Designing a minibinder for a bacterial DNA gyrase inhibitor

The site on this bacterial DNA gyrase inhibitor mixes greasy side chains with charged ones and exposed backbone. A binder, here a 63-residue chain with two helices, must cover nonpolar surface without stranding polar groups away from water. All structures and outcomes below are computed, not measured.

Target: MRPQTVAVIEFKETRLAIMEHRGDPLMLDESIRRFIEWRRKNHLSPSVSATFNILYGDPRETPPENFRIDICAAVTQEMSDPEYGIVTGIIPSGRCAVLRHLGTDESLGESIQQLCTEWLPLSGEQRREFPVFLQRVHFSPEAGETESVTDIYLPIA

Starting binder: DDEEDRERAWRKIWALMFILLGIRQAMWDDDDDDDGRRSRRYRRILREFRRALRNYQRRFRRQ

The two are predicted to dock like this:
């Protein structure tokens, strides 16, 4: 089912443990692996620690060598860990436009584009400096299933 | 023509990246994948991602 409405909500400030992945996208797998290993070590399962990804740059305009993504988990305290490259940060409070993406991650980029380049210009809203971020709300236990839920957040003024 | 091809190639790279992020984060404590189906899918997508990215760099990289 395609027709999803964009909602504007007040996002509550959220503290994060962050693995910053910068540069070579070919090494993304290693960053993800190390982050999951760190989460397991710290008992931060997805059921008790929300999963976020912070996206730097527009997929259509950001060349691979400028690639950056922050791999994040919600935490309730400072949890920096230099051995794993984990820093602590926040998603600031504020208004966000939210689009719920239902289905496979293959089309996730299209939903992000819809929110940022189609909805935003017609909305009368103005984008804030903080990047687009995702919350991975639910993953289907079946590989490749279309029932996954990802919320796309666009911070607005 | 070449710019349109560049955009299509780059969109594919981002789609594969999102799939990798999704699958890996979903593989937290899941022993339910008895025959390794999720792991095999992840490795296949990873190979495809690497190929797409290297092809992009070879064809469209501006140096």
């Amino acid at each position: 089912m395609r027709p999803q409405t964009v909602a504007v909500i007040e996002f509550k400030e959220t503290r994060l443990a962050i693995m910053e992945h910068r540069g070579d996208p070919l090494m993304l797998d290693e960053s993800i692996r190390r982050f999951i290993e760190w989460r397991r070590k710290n008992h931060l399962s997805p059921s008790v620690s929300a999963t976020f990804n912070i996206l730097y740059g527009d997929p259509r305009e950001t060349p691979p060598e400028n690639f950056r993504i922050d791999i994040c988990a919600a935490v309730t305290q400072e949890m920096s860990d230099p051995e794993y490259g984990i820093v602590t940060g926040i998603i600031p409070s504020g208004r966000c436009a939210v689009l719920r993406h239902l289905g496979t991650d293959e089309s996730l980029g299209e939903s992000i584009q819809q929110l940022c380049t189609e909805w935003l210009p017609l909305s009368g809203e103005q984008r804030r400096e903080f990047p687009v971020f995702l919350q991975r709300v639910h993953f289907s236990p079946e590989a490749g299933e279309t029932e996954s839920v990802t919320d796309i957040y666009l911070p607005i003024a | 023509d070449d710019e349109e091809d560049r955009e299509r190639a780059w969109r594919k790279i981002w789609a594969l990246m999102f799939i990798l992020l999704g699958i890996r984060q979903a593989m937290w404590d899941d022993d339910d994948d008895d025959d390794g189906r999720r792991s095999r899918r992840y490795r296949r997508i990873l190979r495809e991602f690497r190929r797409a990215l290297r092809n992009y760099q070879r064809r469209f990289r501006r140096q």

Every replacement is in the binder. Each variant is built from and compared with the current lead, initially the starting binder.

1. In the first helix, Ala26 touches target Phe139; loop residue Asp29 grazes target Arg40; second-helix Arg54 grazes target Leu26. Could Ala26 to Ser, Asp29 to Glu and Arg54 to Glu tighten the hold? Prediction: no, it stays similar. Ser26 and Glu29 preserve their predecessors' contacts, while Glu54 loses only a marginal one.

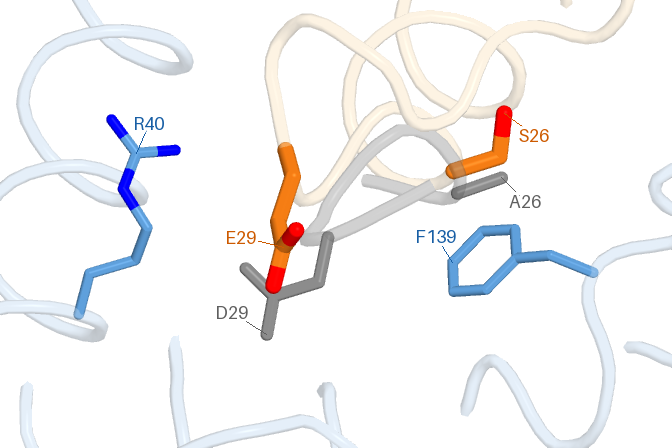
Ala26 to Ser and Asp29 to Glu with target Arg40 and Phe139; old side chains are gray, new ones orange and target residues blue. Only one of the repeated predictions is pictured each time, with dashes for its possible hydrogen bonds; some don't hold up in repeat predictions, and the text doesn't count them.

2. First-helix Trp10 lies along the target's Pro59–Pro64 loop, hydrogen-bonding to its backbone, and binder Asp29 grazes target Arg40. Would I regret ordering Trp10 to Glu with Asp29 to Ser? Prediction: no, binding improves, making this the current lead. Glu10 retains only target Pro64, and Ser29 still grazes Arg40. Binder Ile13 gains target Pro64 and Leu21 gains target Ile71, so the helix may seat better, though neither replacement can be credited alone.

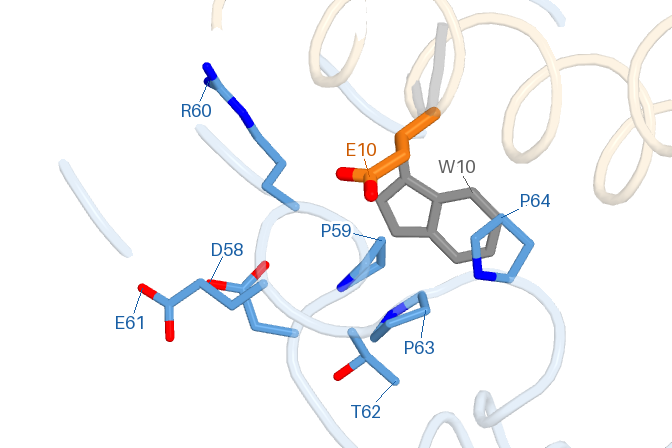
Trp10 to Glu beside target Pro59, Thr62, Pro63 and Pro64.

3. In the first helix, Ile19 rests against target Asp105 and Glu106, while Ala26 now has no steady partner. Do Ile19 to Ser and Ala26 to Arg make the binder stickier? Prediction: yes, stickier, and both are kept. Ser19 withdraws from the acids. Arg26 forms a salt bridge with target Asp105, touches Phe139 and hydrogen-bonds to Thr150 and the Val149 backbone. Exchanging a greasy neighbour of these acids for a complementary charge plausibly outweighs repulsion from nearby target Arg136.

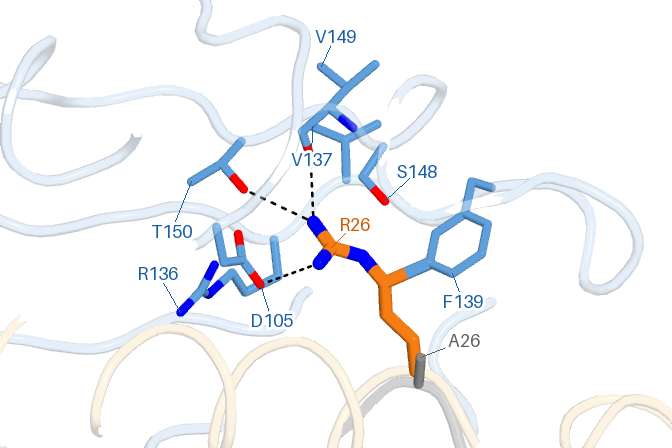
Ala26 to Arg with target Asp105, Arg136, Phe139, Val149 and Thr150.

4. Trp28, ending the first helix, contacts target Arg39, Arg40 and Leu44–Pro46. Loop residue Asp31 has no steady partner, and second-helix Tyr42 hydrogen-bonds to target Asp29. Is binding gained or reduced with Trp28 to Tyr, Asp31 to Gly and Tyr42 to Phe? Prediction: reduced. Tyr28 covers similar ground, but Phe42 lacks the bonding hydroxyl, and binder Leu21 loses target Ile69 and Ile71. Glycine might also loosen the loop; the causes cannot be separated.

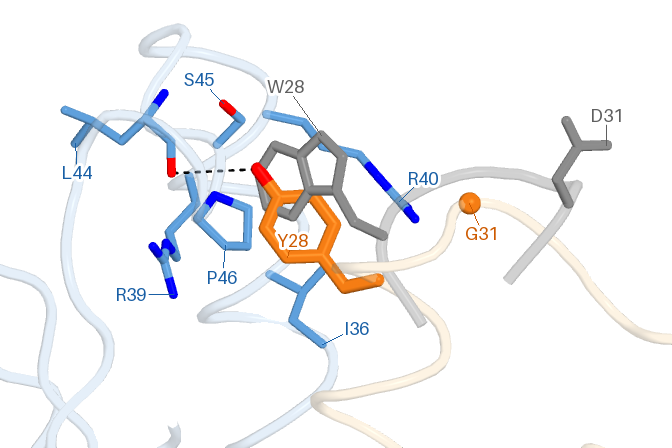
Trp28 to Tyr and Asp31 to Gly with target Ile36, Arg39, Arg40 and Pro46.

5. Ser19 skims target Asp105 and Glu106, and Trp28 occupies the target's Arg39–Pro46 patch. How does Ser19 to Thr with Trp28 to Tyr fare against the current lead? Prediction: about equally. Both keep their contacts, suggesting that the smaller ring suffices and does not alone explain the previous loss.

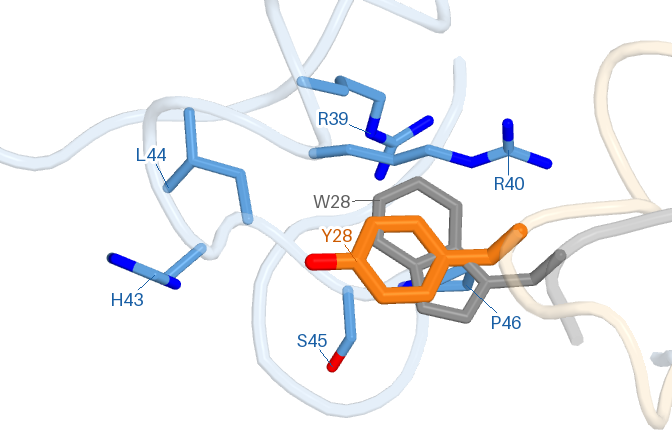
Trp28 to Tyr with target Arg39, Arg40, Leu44 and Pro46.

6. Midway along the first helix, Trp14 touches target Pro59 and Phe67, and Phe18 nestles among target Leu55, Leu108, Gly109 and Ile112. Do Trp14 to Arg and Phe18 to Asp tend to improve or spoil binding? Prediction: they tend to spoil it. Arg14 keeps both partners, but Asp18 retains only Leu108. A short, charged side chain probably suits this greasy pocket poorly.

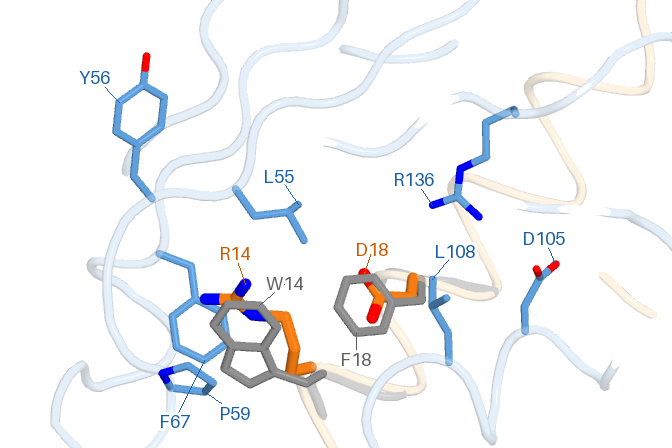
Phe18 to Asp and Trp14 to Arg with target Leu55, Pro59, Phe67 and Leu108.

7. Glu10 brushes the target's Pro59–Pro64 loop, and Trp14 lies against target Pro59 and Phe67. Could Glu10 to Thr and Trp14 to Lys give a tighter hold? Prediction: no, a similar one. Thr10 remains peripheral. Lys14 touches Phe67 and hydrogen-bonds to the target backbone at Pro59 and Thr62, perhaps compensating for the missing ring.

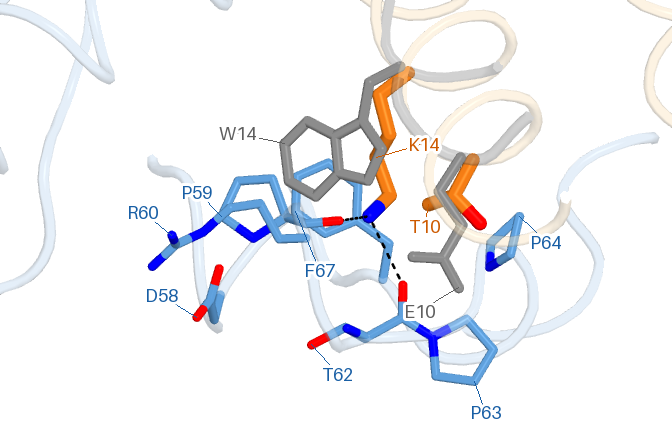
Trp14 to Lys and Glu10 to Thr with target Pro59, Thr62, Pro64 and Phe67.

8. First-helix Met17 contacts target Leu28, Phe67 and Ile69; Gln25 touches target Thr51 and hydrogen-bonds to Asn53; Arg26 pairs with target Asp105. Would I regret ordering Met17 to Tyr, Gln25 to Arg and Arg26 to Lys? Prediction: probably; binding gets far worse. The variant has no reliable modelled placement, so its contacts are unknown. Crowding at positions 17 and 25 is one possibility.

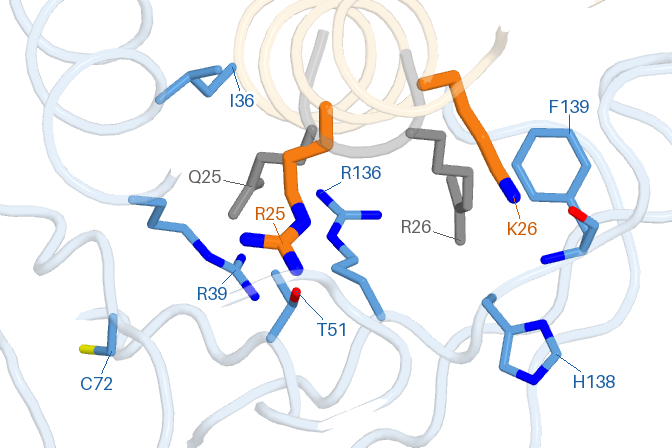
Arg26 to Lys and Gln25 to Arg, laid onto the earlier pose, with target Thr51, Arg136 and Phe139.

9. On the second helix, Arg38 has no steady partner, Phe49 covers target Pro25 and Tyr56 covers target Pro64. Do Arg38 to Met, Phe49 to Ser and Tyr56 to Arg make the binder stickier? Prediction: no, far less sticky. The binder shifts: Met38 finds no partner, Ser49 merely grazes target Leu26, and Arg56 bonds to the target backbone at Pro59 and Thr62. Losing two ring-on-proline contacts may unseat it.

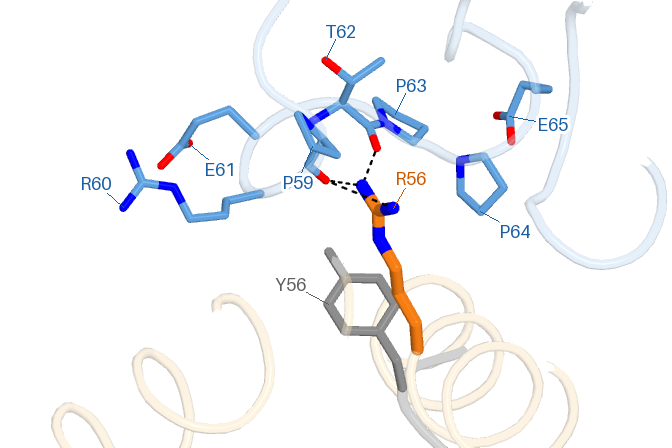
Tyr56 to Arg with target Pro59, Thr62 and Pro64.

10. Late in the first helix, Arg24 contacts target Ile32 and Ile36, Gln25 meets target Thr51 and Asn53, and Trp28 occupies the target's Arg39–Pro46 patch. Is binding gained or reduced with Arg24 to Ala, Gln25 to Asn and Trp28 to Tyr? Prediction: gained, and all three enter the current lead. Ala24 barely reaches the isoleucines, Asn25 hydrogen-bonds to Thr51, and Tyr28 meets target Phe35, Ile36, Arg39 and Pro46. Binder Phe18 adds target Leu134, although Arg26 loses its bonds to target Val149 and Thr150. Together, the smaller side chains may allow a snugger fit.

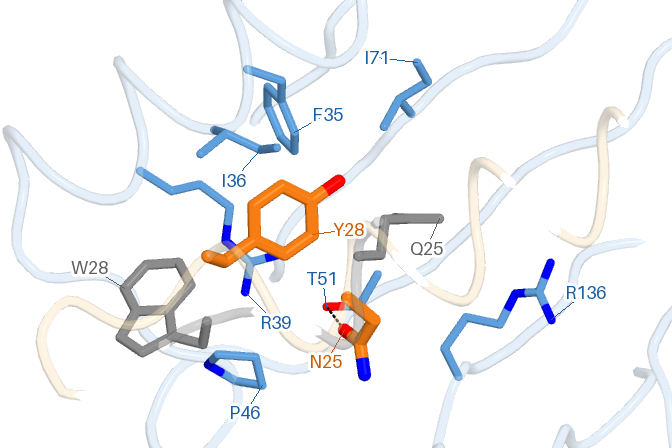
Trp28 to Tyr and Gln25 to Asn with target Phe35, Ile36, Pro46 and Thr51.

11. Asp5, early in the first helix, has no steady partner; second-helix Leu53 touches target Pro25 and Leu26. How does Asp5 to Leu with Leu53 to Tyr fare? Prediction: binding is about equal. Leu5 stays unengaged, and Tyr53 adds target Pro64 without evident benefit.

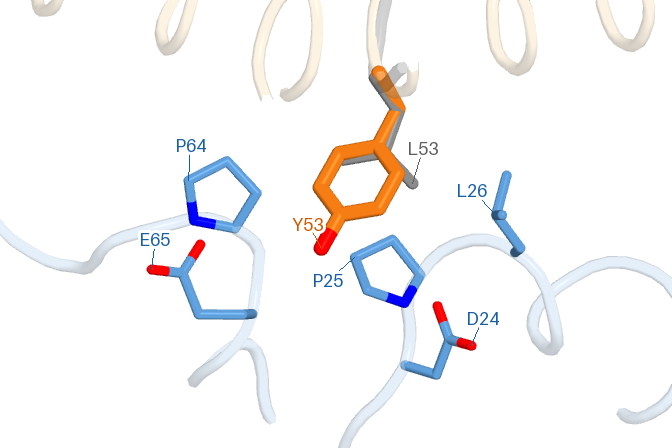
Leu53 to Tyr with target Pro25, Leu26 and Pro64.

12. Phe18 sits among target Leu55, Leu108, Ile112 and Leu134, and Leu53 meets target Pro25 and Leu26. Do Phe18 to Leu and Leu53 to Tyr improve or spoil binding? Prediction: seemingly neither. Tyr53 again adds target Pro64. Leu18 keeps Leu55 and Leu108, so the pocket may need nonpolar character more than a ring.

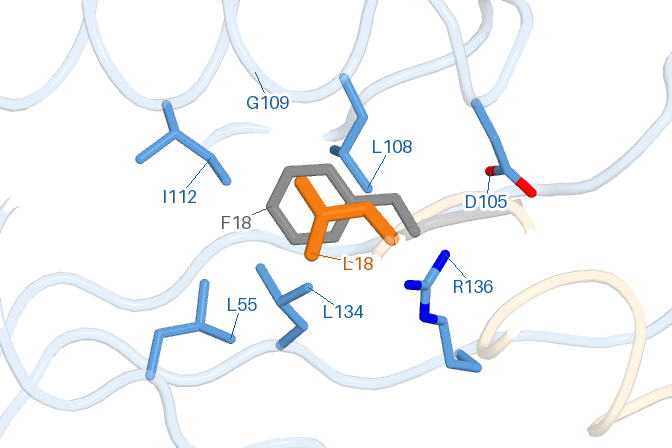
Phe18 to Leu with target Leu55, Leu108, Ile112 and Leu134.

13. Trp14 touches target Phe67 and Pro59, bonding to the latter's backbone, while Arg54 grazes target Leu26. Could Trp14 to Val and Arg54 to Ile tighten the hold? Prediction: no, it stays similar. Val14 barely reaches either partner and Ile54 has no steady contact, suggesting that the tryptophan is dispensable despite its size.

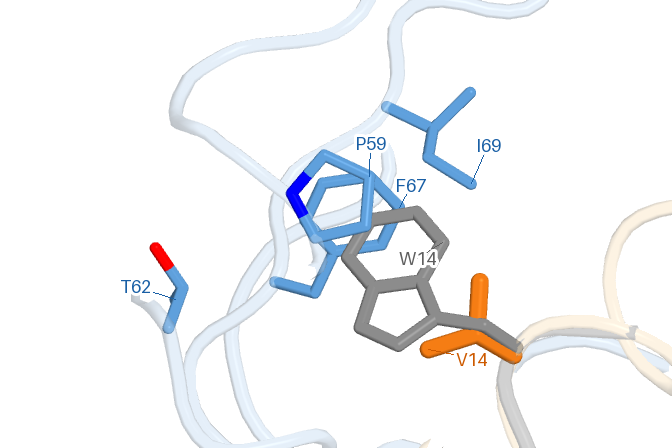
Trp14 to Val with target Pro59 and Phe67.

14. Phe49 covers target Pro25, and Arg54 skims target Leu26. Would I regret ordering Phe49 to Tyr with Arg54 to Gln? Prediction: not really; binding is unchanged. Gln54 disengages. Tyr49 stays on Pro25, bonds to its backbone and reaches target Leu28, so the shared ring probably matters more than the hydroxyl.

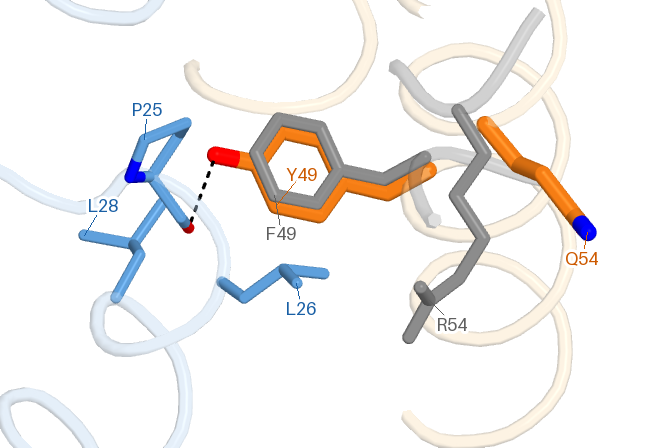
Phe49 to Tyr and Arg54 to Gln with target Pro25, Leu26 and Leu28.

15. Second-helix Tyr42 hydrogen-bonds to target Asp29 and touches Ile32; binder Leu46 also meets that aspartate. Do Tyr42 to Phe and Leu46 to Val make the binder stickier? Prediction: no, about equally sticky. Val46 keeps its contact, and Phe42 lies against target Asp29, Ile32 and Arg33. The hydroxyl appears optional here, casting more suspicion on Gly31, or the combination, in variant 4.

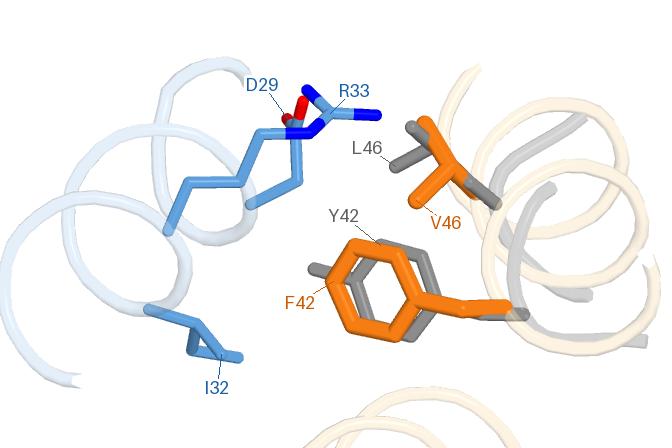
Tyr42 to Phe and Leu46 to Val with target Asp29, Ile32 and Arg33.

16. Phe18 occupies the target's Leu55–Leu108 pocket, first-helix Leu21 contacts target Ile32, Ile69 and Ile71, and Leu53 meets target Pro25 and Leu26. Is binding gained or reduced with Phe18 to Asp, Leu21 to Val and Leu53 to Tyr? Prediction: reduced. Asp18 forms a salt bridge with target Arg136 but abandons the pocket. Val21 trades Ile71 for target Leu28, and Tyr53 hydrogen-bonds to target Glu65. The new polar bonds apparently cannot repay the lost nonpolar burial.

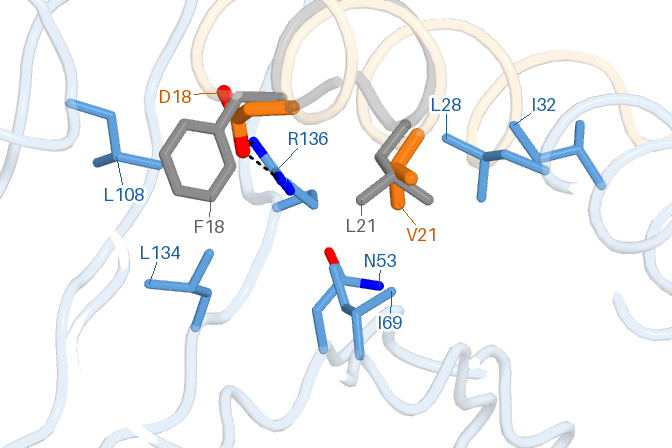
Phe18 to Asp and Leu21 to Val with target Ile32, Ile69, Leu108 and Arg136.

17. First-helix Gly22 lies near target Asp105, Arg136 and Phe139; second-helix Arg50 touches target Leu26 and pairs with Asp29. How does Gly22 to Ser with Arg50 to His fare? Prediction: binding is about equal. Ser22 hydrogen-bonds to Asp105, while His50 keeps Leu26 but loses the salt bridge. The effects may cancel, or both may be small.

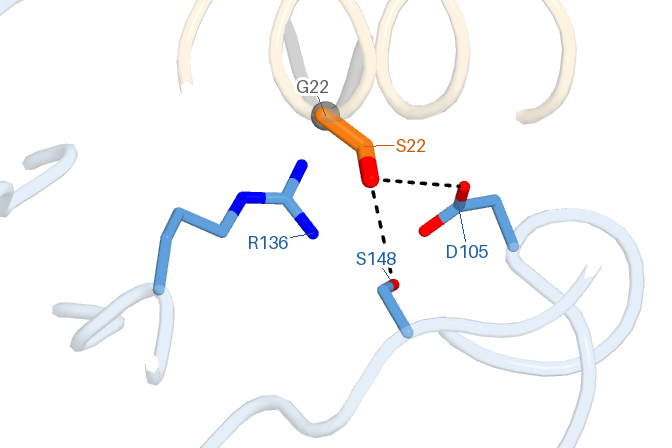
Gly22 to Ser with target Asp105 and Arg136.

18. In the first helix, Arg11 has no steady partner and Ala15 rests on target Glu106. Do Arg11 to Ile and Ala15 to Leu improve or spoil binding? Prediction: they spoil it badly. Ile11 touches target Arg60, while Leu15 only brushes target Asp105, Glu106 and Gly109. Binder Trp14 loses its bond to target Pro59, and Phe18 loses target Leu134. Leucine may wedge the helix away, though these modest contact changes hardly explain so large a drop.

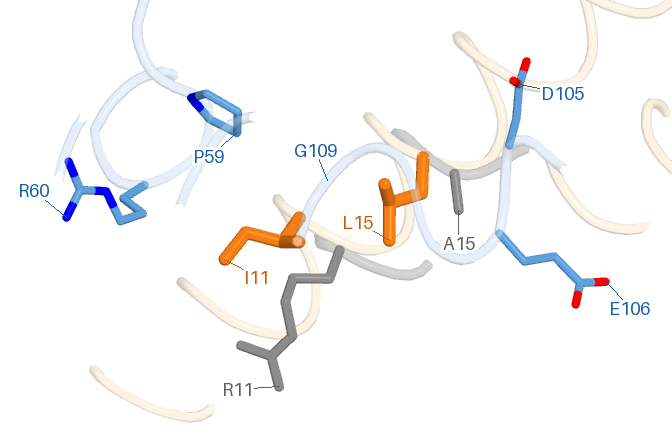
Ala15 to Leu and Arg11 to Ile with target Arg60, Asp105, Glu106 and Gly109.

The best design is variant 10, predicted to bind far better than the start, with a confidently modelled interface. It carries Trp10 to Glu, Ile19 to Ser, Arg24 to Ala, Gln25 to Asn, Ala26 to Arg, Trp28 to Tyr and Asp29 to Ser.

Final binder: DDEEDRERAERKIWALMFSLLGIANRMYSDDDDDDGRRSRRYRRILREFRRALRNYQRRFRRQ

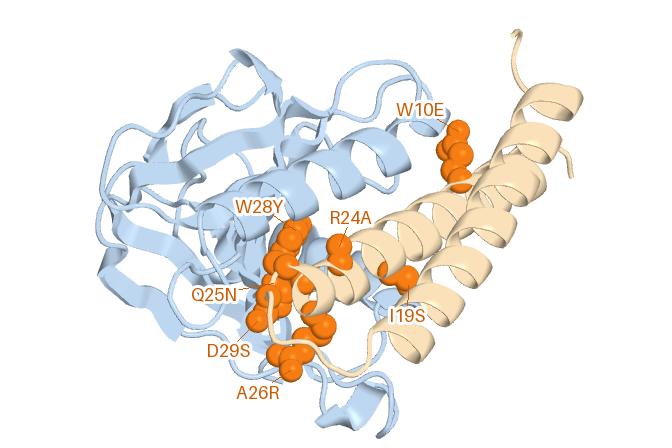
The final complex, with the target pale blue, the binder pale orange and side chains that differ from the start as orange spheres.

The predictions favor a nonpolar core on the first helix: Phe or Leu at binder position 18 against target Leu55 and Leu108, Leu21 against the target's isoleucines, and Met17 against target Leu28 and Phe67. Nearby, they favor small residues at 15, 19 and 24, Asn25 bonded to target Thr51, Arg26 beside target Phe139, and a ring at 28. On the second helix they favor rings at 49 and 56, over target Pro25 and Pro64. Binder positions 14, 53 and 54 appear tolerant.

Because replacements come in groups, these assignments remain inferences. The predictions argue against aspartate at 18, stripping both second-helix rings from their prolines, bulky greasy residues at 11 and 15 together, and combining Tyr17, Arg25 and Lys26.